The target is a DUF4288 domain-containing protein from Chitinophagaceae.

Target sequence: MKWYLAKLVYRILCGDGAHTPQFDEQLRLISADDELHAFQKARLFGHKEQDNFLNAADKPVHWRFIDVSEVHELNSLNDGVEIYSRISEEENGEIYTKLTLMRASHLQENFLHTTMQLN

Starting minibinder: SVNEERRAILAKELAEVQPAVEEASKVEGLTEEQKKLYRHLRRQYIAEILDERESGGEISEEAFQAKLAYLQRIKQQLIQIIAEARARAAQ

Backbone model:
Amino acid sequence: MKWYLAKLVYRILCGDGAHTPQFDEQLRLISADDELHAFQKARLFGHKEQDNFLNAADKPVHWRFIDVSEVHELNSLNDGVEIYSRISEEENGEIYTKLTLMRASHLQENFLHTTMQLN
Amino acid sequence: SVNEERRAILAKELAEVQPAVEEASKVEGLTEEQKKLYRHLRRQYIAEILDERESGGEISEEAFQAKLAYLQRIKQQLIQIIAEARARAAQ
């Protein structure tokens, strides 16, 4: 029995679907015997956890499972180990860099604020 | 503008609920029913935020504040589910 990291992807649909496409990407820990078993098990989770409901405005909302897009074996949990790596290409590297730095700044502000509030 | 302020408020609320996976993963003793309810409530919360962001904020200030109050009630239900599971685990 080994551990795997699986990425499950859902599409979020509201009303008639005439809105900006919305997706929920989830990383899940899956215990399995091998990669195929982990993939199949992750797909079962994805299908089982689909949802349909009405929002406060009585519009239908769907969390429609698309599929499992990635599965990675986790060999060990050591300080600094690379659990997941994805190489991507961006049309504007300066915008990507700026957004990354902004996200980091927001994380720092949030964590410093939370730490001061708890004590 | 009013629409920009409302989007900032909703973005903050969305950011506060998205780490719920970390909180749920730390709690032992969630029953299958509690896991399903938690997942459903979290999705209701997210869906309300996304719907308001897409509609462009055409509702009255009173209606917007009512939506925020509704979101707060869902958030309290999520917190309560975790608190009940923690209390059960502590026996």
């Amino acid at each position: 029995m080994k551990w795997y990291l699986a990425k499950l992807v859902y599409r979020i649909l509201c009303g008639d679907g005439a809105h900006t496409p919305q997706f929920d990407e989830q990383l899940r820990l899956i215990s399995a015997d091998d990669e195929l078993h982990a993939f199949q098990k992750a797909r079962l989770f994805g299908h089982k956890e689909q949802d349909n409901f009405l929002n406060a405005a009585d519009k239908p909302v769907h969390w429609r499972f698309i599929d499992v897009s990635e599965v990675h074996e986790l060999n060990s949990l050591n300080d600094g180990v690379e659990i997941y790596s994805r190489i991507s290409e961006e049309e504007n590297g300066e915008i990507y860099t700026k957004l990354t730095l902004m996200r980091a700044s927001h994380l720092q502000e949030n964590f410093l604020h939370t730490t001061m509030q708890l004590n | 503008s009013v629409n920009e302020e409302r989007r900032a408020i909703l973005a903050k609320e969305l950011a506060e609920v998205q780490p719920a996976v970390e909180e749920a993963s730390k709690v032992e003793g969630l029953t299958e029913e509690q896991k399903k309810l938690y997942r459903h409530l979290r999705r209701q919360y997210i869906a309300e935020i996304l719907d308001e962001r897409e509609s462009g904020g055409e509702i009255s200030e009173e209606a917007f504040q009512a939506k925020l109050a509704y979101l707060q009630r869902i958030k309290q239900q999520l917190i309560q589910i975790i608190a009940e599971a923690r209390a059960r685990a502590a026996q």

Every structure and outcome here was predicted by computation, and none was measured.

The first round introduced Arg39Asn/Glu54Ser, and the variant was inferior to the starting design by the score. On the binder's second helix, Arg39 had formed a salt bridge with the target's Glu49, while Glu54 lay against target loop residues His19 and Thr20, hydrogen bonding to the latter. Both replacements were shorter and uncharged, so they may have fallen short of those partners, but no reliable pose emerged to show it.

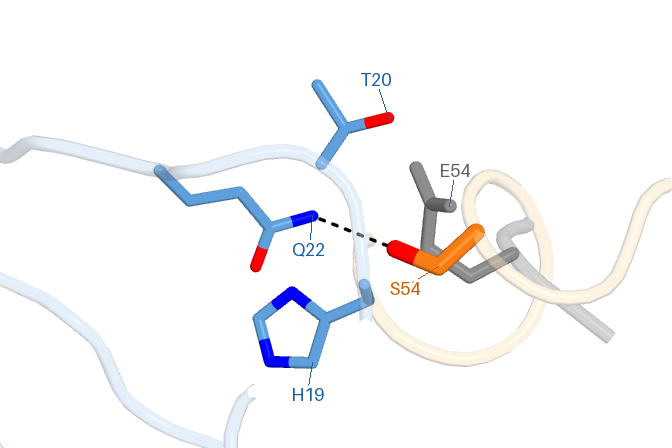
Glu54Ser near the target's His19, Thr20 and Gln22, with the old side chain gray, the new one orange and target residues blue. In every panel, a dashed line is a polar contact in that particular model; the text goes by what most predictions agree on, which may be fewer bonds.

Round two, again from the starting design, tried Arg43Leu/Asp51Arg and proved far inferior. The binder's Arg43 had done two jobs, hydrogen bonding to the backbone of the target's Glu49 and resting against its Asp51, Phe53 and Trp63. A leucine side chain cannot donate that bond. The binder's own Asp51 had paired with the target's Lys59, where arginine would bring like charges together. The complex could not be modelled with confidence, so both explanations remained inferences.

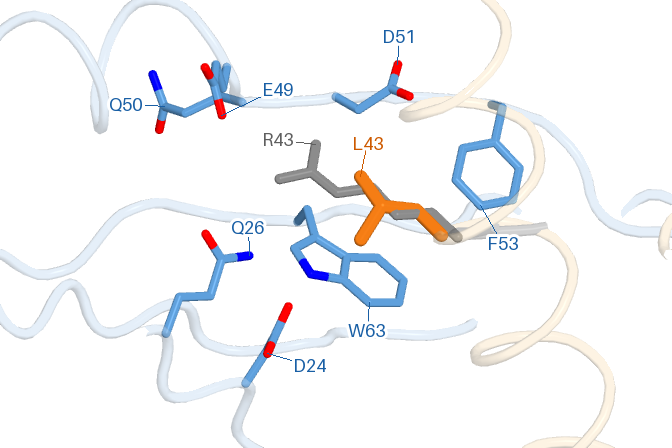
Arg43Leu laid onto the earlier pose, near the target's Glu49, Asp51, Phe53 and Trp63.

With Arg43Asp/Glu48Arg, round three was far inferior by the score. Aspartate put a short, negative side chain where a long, positive one had lain beside the target's acidic Asp51. Meanwhile the binder's Glu48 had hydrogen bonded to the backbone of the target's Ala56, and arginine is a poor substitute for an acceptor. Either charge reversal could have contributed, and the placement was uncertain.

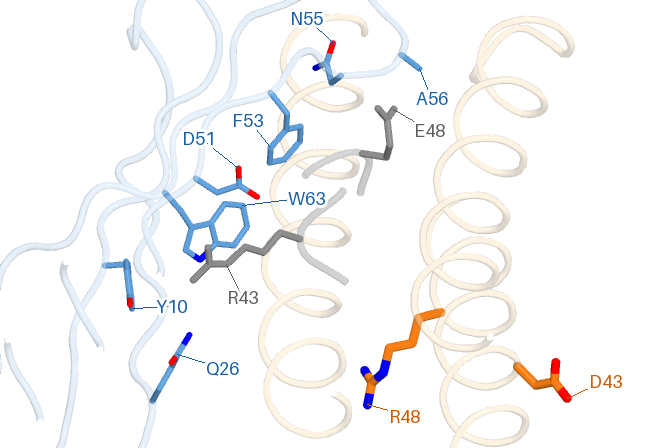
Arg43Asp/Glu48Arg laid onto the earlier pose, with the target's Asp51, Phe53, Ala56 and Trp63.

Round four combined Arg43Ile/Gln44Tyr/Leu50His, and the score rated it far inferior. Besides removing Arg43, it put a bulky ring where the binder's Gln44 had met the target's Phe53, and a polar ring where Leu50 had touched the target's Ile12 and Gln22. With three contacts altered and no dependable pose, the loss could not be assigned to one mutation.

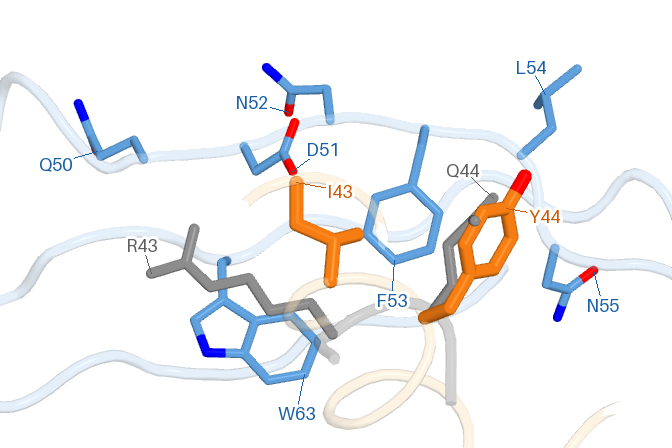
Arg43Ile/Gln44Tyr laid onto the earlier pose, beside the target's Asp51, Phe53 and Trp63.

Arg39Gln/Glu54Asp, in round five, came out inferior. The binder's Gln39 still reached the target's Glu49, but a neutral hydrogen bond replaced the salt bridge. Asp54 kept its charge and its contact with the target's His19 while losing the hydrogen bonds to Thr20. Even these mild substitutions thinned the contacts, suggesting that charge mattered at one position and reach at the other.

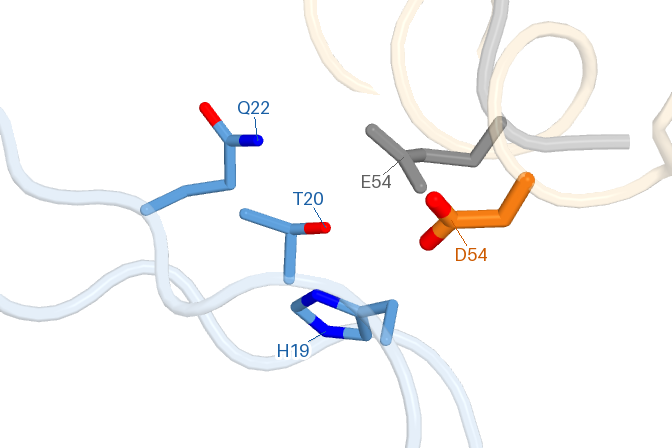
Glu54Asp beside the target's His19, Thr20 and Gln22.

Round six brought Arg39Phe/Ile46Tyr/Glu48Arg, a combination far inferior to the current lead, which was still the starting design. Phenylalanine could not form a salt bridge with the target's Glu49, and Glu48 was again unavailable to the backbone of the target's Ala56. The binder's Ile46 had rested on the target's Trp63, where tyrosine may have been too large, though the model gave no trustworthy arrangement to inspect.

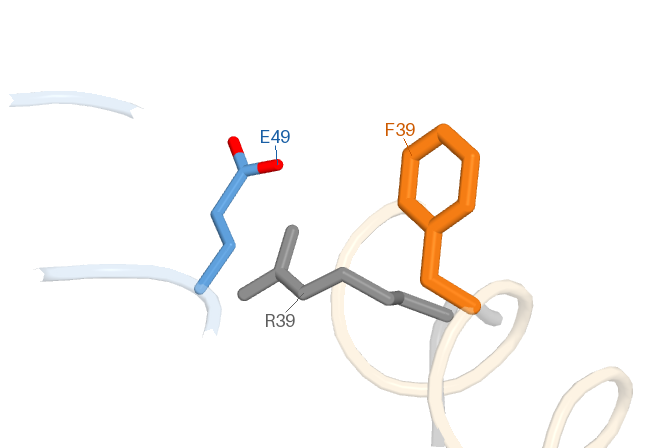
Arg39Phe next to the target's Glu49.

In round seven, His40Lys/Leu50Met was inferior by the score. The binder's His40 had hydrogen bonded to the target's Asp51 and leaned on Phe53. Lysine offered a suitable charge but no flat surface for that ring, while methionine was a more flexible stand-in for Leu50 against the target's Ile12 and Gln22. The pose was unresolved, leaving the cause open.

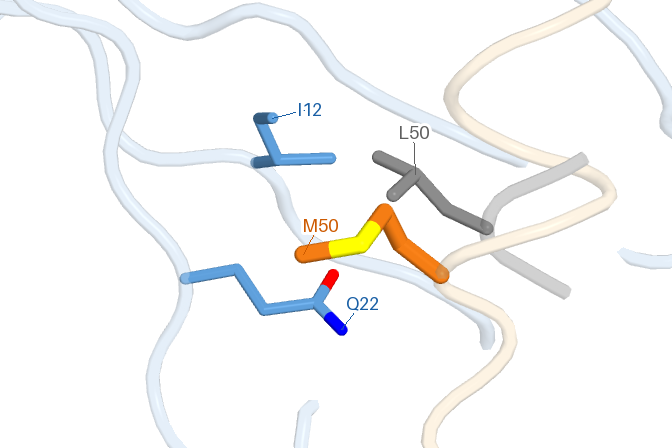
Leu50Met near the target's Ile12 and Gln22.

The score also judged round eight's Ala47Gly/Glu54Asp inferior. The binder's Ala47 had fitted its methyl group against the target's Phe53 and Val61. Glycine removes that group and tends to loosen a helix, and Asp54 had already fallen short of the target's Thr20 in round five. Both effects were plausible, but neither could be checked against a reliable structure.

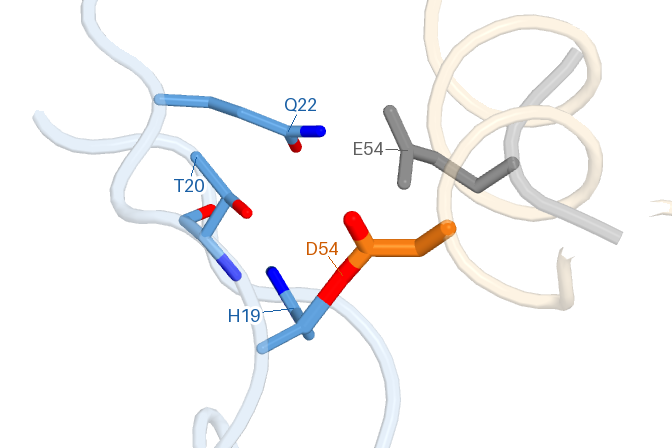
Glu54Asp with the target's His19, Thr20 and Gln22.

Round nine paired Arg43Pro/Ala47Leu and was far inferior. Proline gave up the arginine's hydrogen bond and, lacking a backbone NH, was likely to distort the binder's main contact helix. One turn along, leucine demanded more room than alanine had occupied beside the target's Phe53 and Val61. The prediction did not settle on a convincing complex.

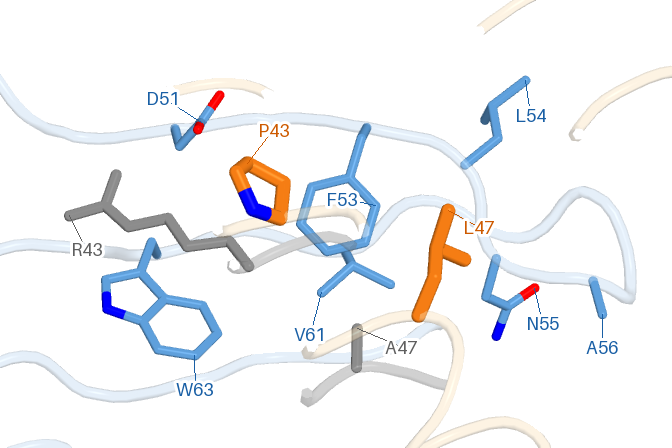
Arg43Pro/Ala47Leu facing the target's Phe53, Val61 and Trp63.

His40Leu/Arg43Phe/Ala47Met followed in round ten, with a far inferior result. All three binder positions had touched the target's Phe53, so hydrophobic replacements might have seemed a natural match. However, they also removed the hydrogen bonds to the target's Asp51 and the backbone of Glu49. Although the pose was uncertain, this suggested that the aromatic patch needed partners able to satisfy its polar rim as well.

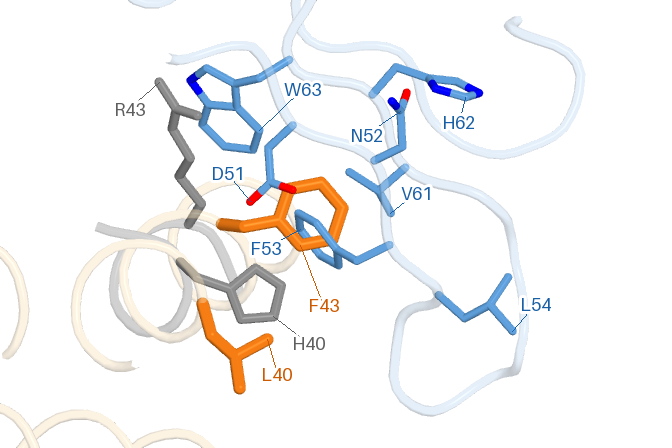
Arg43Phe/His40Leu laid onto the earlier pose, near the target's Asp51, Phe53 and Trp63.

For round eleven the mutations were Arg39Tyr/His40Lys, and the design was far inferior by the score. Tyrosine can donate a hydrogen bond, but it could not reproduce Arg39's charge pairing with the target's Glu49. Lysine again displaced the histidine that had contacted the target's Asp51 and Phe53. Where either new side chain would sit remained unclear.

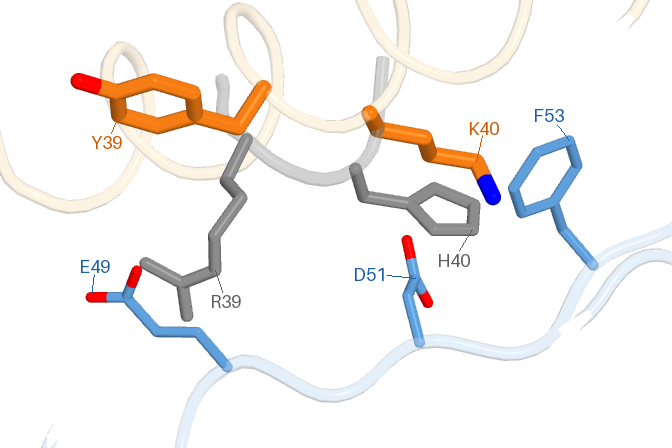
His40Lys/Arg39Tyr opposite the target's Glu49, Asp51 and Phe53.

Round twelve tested Arg39Gln/Asp51Ser/Glu54Ala, which the score found inferior. It neutralized three binder residues, giving up the salt bridges to the target's Glu49 and Lys59 and the side chain that had hydrogen bonded to Thr20. Losing polar anchors at both ends of the contact stretch could explain the decline, but there was no firm pose to confirm it.

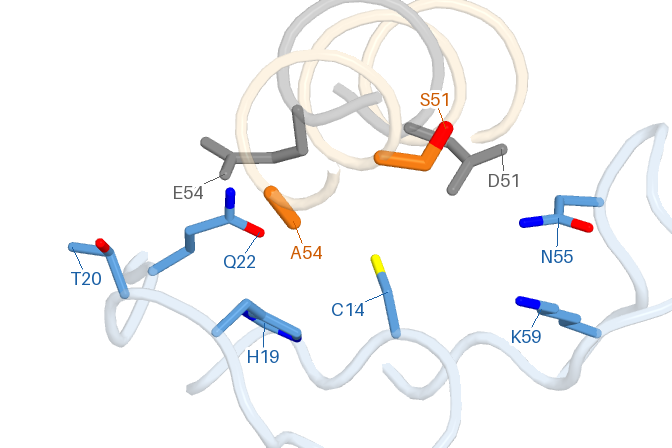
Glu54Ala/Asp51Ser near the target's His19, Thr20 and Lys59.

Asn3Ser/His40Arg, in round thirteen, was superior by the score and became the current lead. Position 3, in the binder's first helix, had no persistent target contact before or after. At position 40, histidine's hydrogen bond to the target's Asp51 became a salt bridge, although the contact with Phe53 was lost. Arginine's long, positive side chain suited this acidic partner and was the likelier source of the gain, but the two mutations were never separated. Both were carried forward.

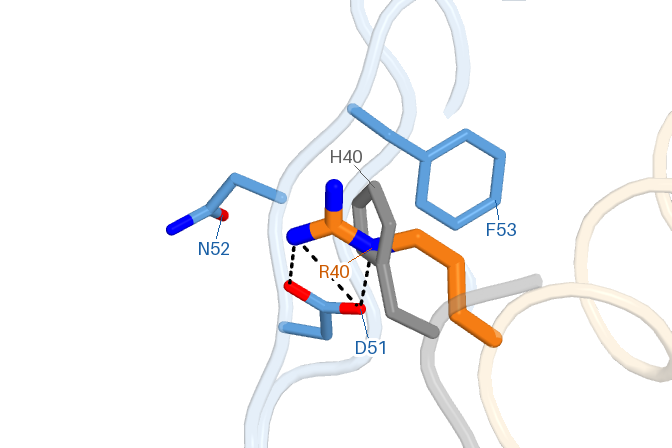
His40Arg beside the target's Asp51, Asn52 and Phe53.

Round fourteen added Ile46Phe/Glu48Asp/Glu54Leu to that lead and was far inferior. The binder shifted on the target. Phe46 did not maintain the contact with the target's Trp63, the shorter Asp48 lost Ala56, and Leu54 only grazed His19 and Gln22, with no hydrogen bond to Thr20. The binder's Ala47 also left the target's Val61. A new hydrogen bond from Tyr70, on the binder's third helix, to the backbone of the target's Leu54 apparently could not compensate.

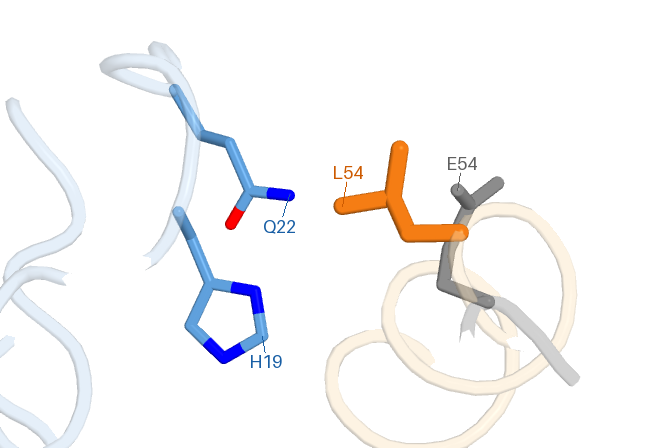
Glu54Leu near the target's His19 and Gln22, with the old binder laid onto the new pose.

In round fifteen, Lys12Met/Arg40Lys/Arg43His left the design far inferior to the current lead. The binder's Met12 gained a contact with the target's Met102, but Lys40 scarcely reached the target's Asp51, so positive charge alone did not preserve the salt bridge. His43 stayed against the target's Phe53 and Trp63 and hydrogen bonded to Asp51, yet lost the backbone of Glu49. The reach and multiple donors of the two arginines may have been what was missing.

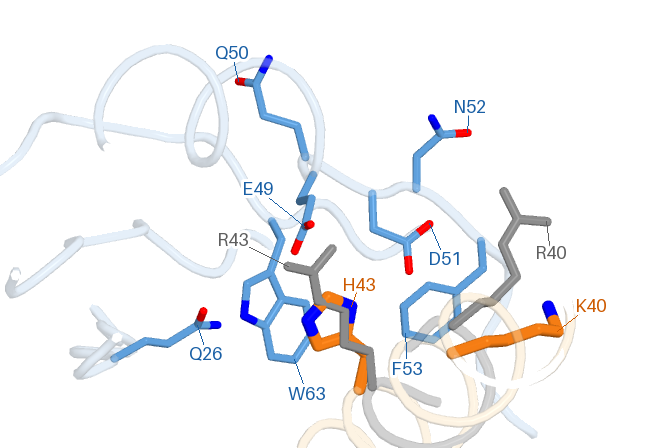
Arg43His/Arg40Lys among the target's Glu49, Asp51, Phe53 and Trp63.

Round sixteen, Gln44Ile/Asp51Trp, was about level by the score, and the current lead stayed unchanged. The binder's Ile44 touched the target's Phe53 much as glutamine had. Trp51 exchanged the salt bridge with the target's Lys59 for packing against Cys14, Ala57 and Lys59, while the binder's Tyr70 lost the target's Ala56. The new packing may have offset the losses, and that salt bridge appeared replaceable.

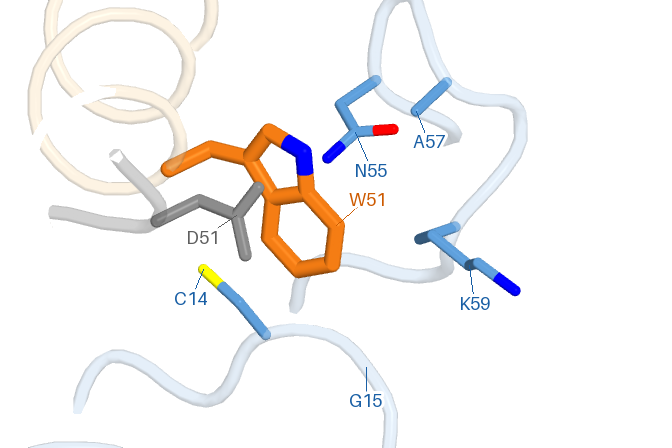
Asp51Trp near the target's Cys14, Ala57 and Lys59.

Glu32Met/Arg39Glu/Arg40Gln made round seventeen's design far inferior. The binder's Glu32 had held no lasting target contact, but the other mutations removed the salt bridges to the target's Glu49 and Asp51, and Glu39 would set one acid against another. No credible pose was found, though the outcome fitted a need for positive charge here.

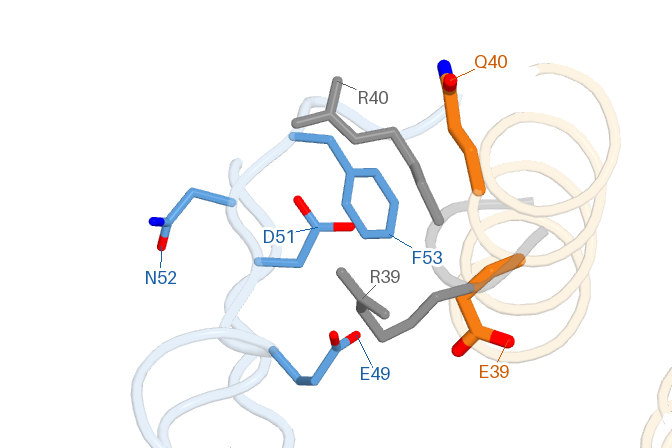
Arg40Gln/Arg39Glu opposite the target's Glu49 and Asp51.

Round eighteen applied Tyr45His/Ile49Ala/Leu50Arg, which was far superior by the score and became the current lead. Binder positions 45 and 49 made no regular target contact in either form. Leu50 had merely touched the target's Gln22, whereas Arg50 hydrogen bonded to His19, Gln22 and the backbone of Thr20, and lay against all three. A long side chain with several donors suited this polar pocket, although the other two mutations may have helped indirectly.

Contacts changed elsewhere too. The binder's Arg40 gained the target's Phe53 and a hydrogen bond to the backbone of Asn52, and the binder's Lys67 met the target's Ala56. In exchange, Ala47 left the target's Phe53, Glu48 stopped packing against Ala56 while keeping its hydrogen bond, and Glu54 lost its bond to Thr20.

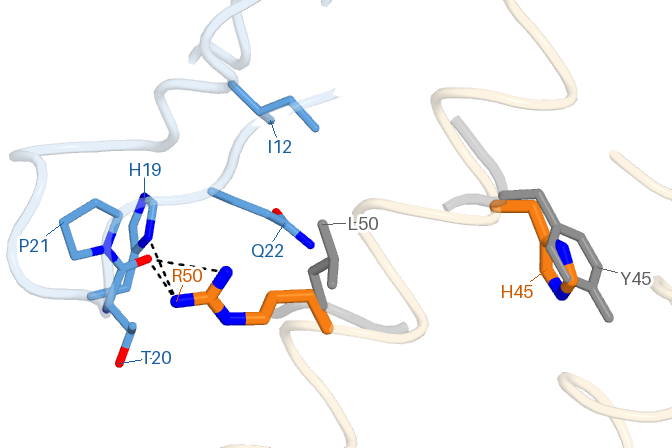
Leu50Arg/Tyr45His with the target's His19, Thr20, Pro21 and Gln22.

The best design overall therefore carried Asn3Ser/His40Arg/Tyr45His/Ile49Ala/Leu50Arg. It was far superior to the start by the score, with a confidently predicted interface.

Final sequence: SVSEERRAILAKELAEVQPAVEEASKVEGLTEEQKKLYRRLRRQHIAEARDERESGGEISEEAFQAKLAYLQRIKQQLIQIIAEARARAAQ

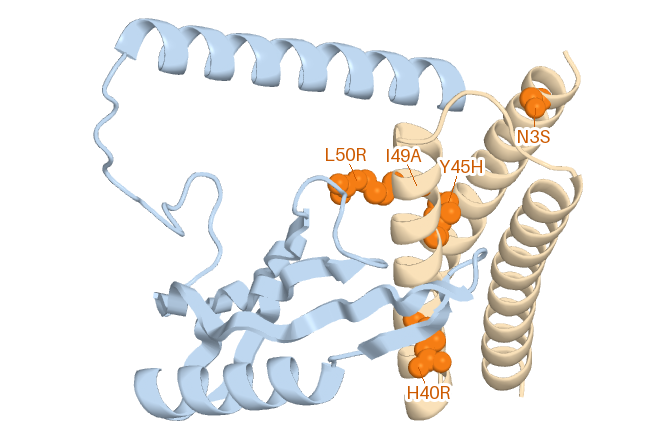
The final complex, with the target pale blue, the binder pale orange and side chains that differ from the start as orange spheres.

For this target, the predictions favored a helix presenting four arginines. The binder's Arg39 and Arg40 paired with the target's Glu49 and Asp51. Arg43 hydrogen bonded to the backbone of the target's Glu49 while covering Phe53 and Trp63, and Arg50 engaged His19, Thr20 and Gln22. Around them, the models favored a compact hydrophobic residue at binder position 46 against the target's Trp63, and glutamate at 48 to reach the backbone of Ala56. The third helix added Lys67 against the target's Ala56 and Tyr70 along Leu54, Asn55 and Ala56. Binder positions 44 and 51 looked more permissive, accepting isoleucine and tryptophan together.

The predictions disfavored replacing Arg39, Arg40 or Arg43, even with lysine at 40, as well as aromatic rings at 46, a shorter or positive residue at 48, and departures from alanine at 47. Variants changing Glu54 also fared poorly, though it was not a main contact in the final complex. Because mutations always came in groups, these preferences were inferred from patterns. The clearest was for long, positive side chains that could lie across the target's surface and still hydrogen bond to its acids and exposed backbone.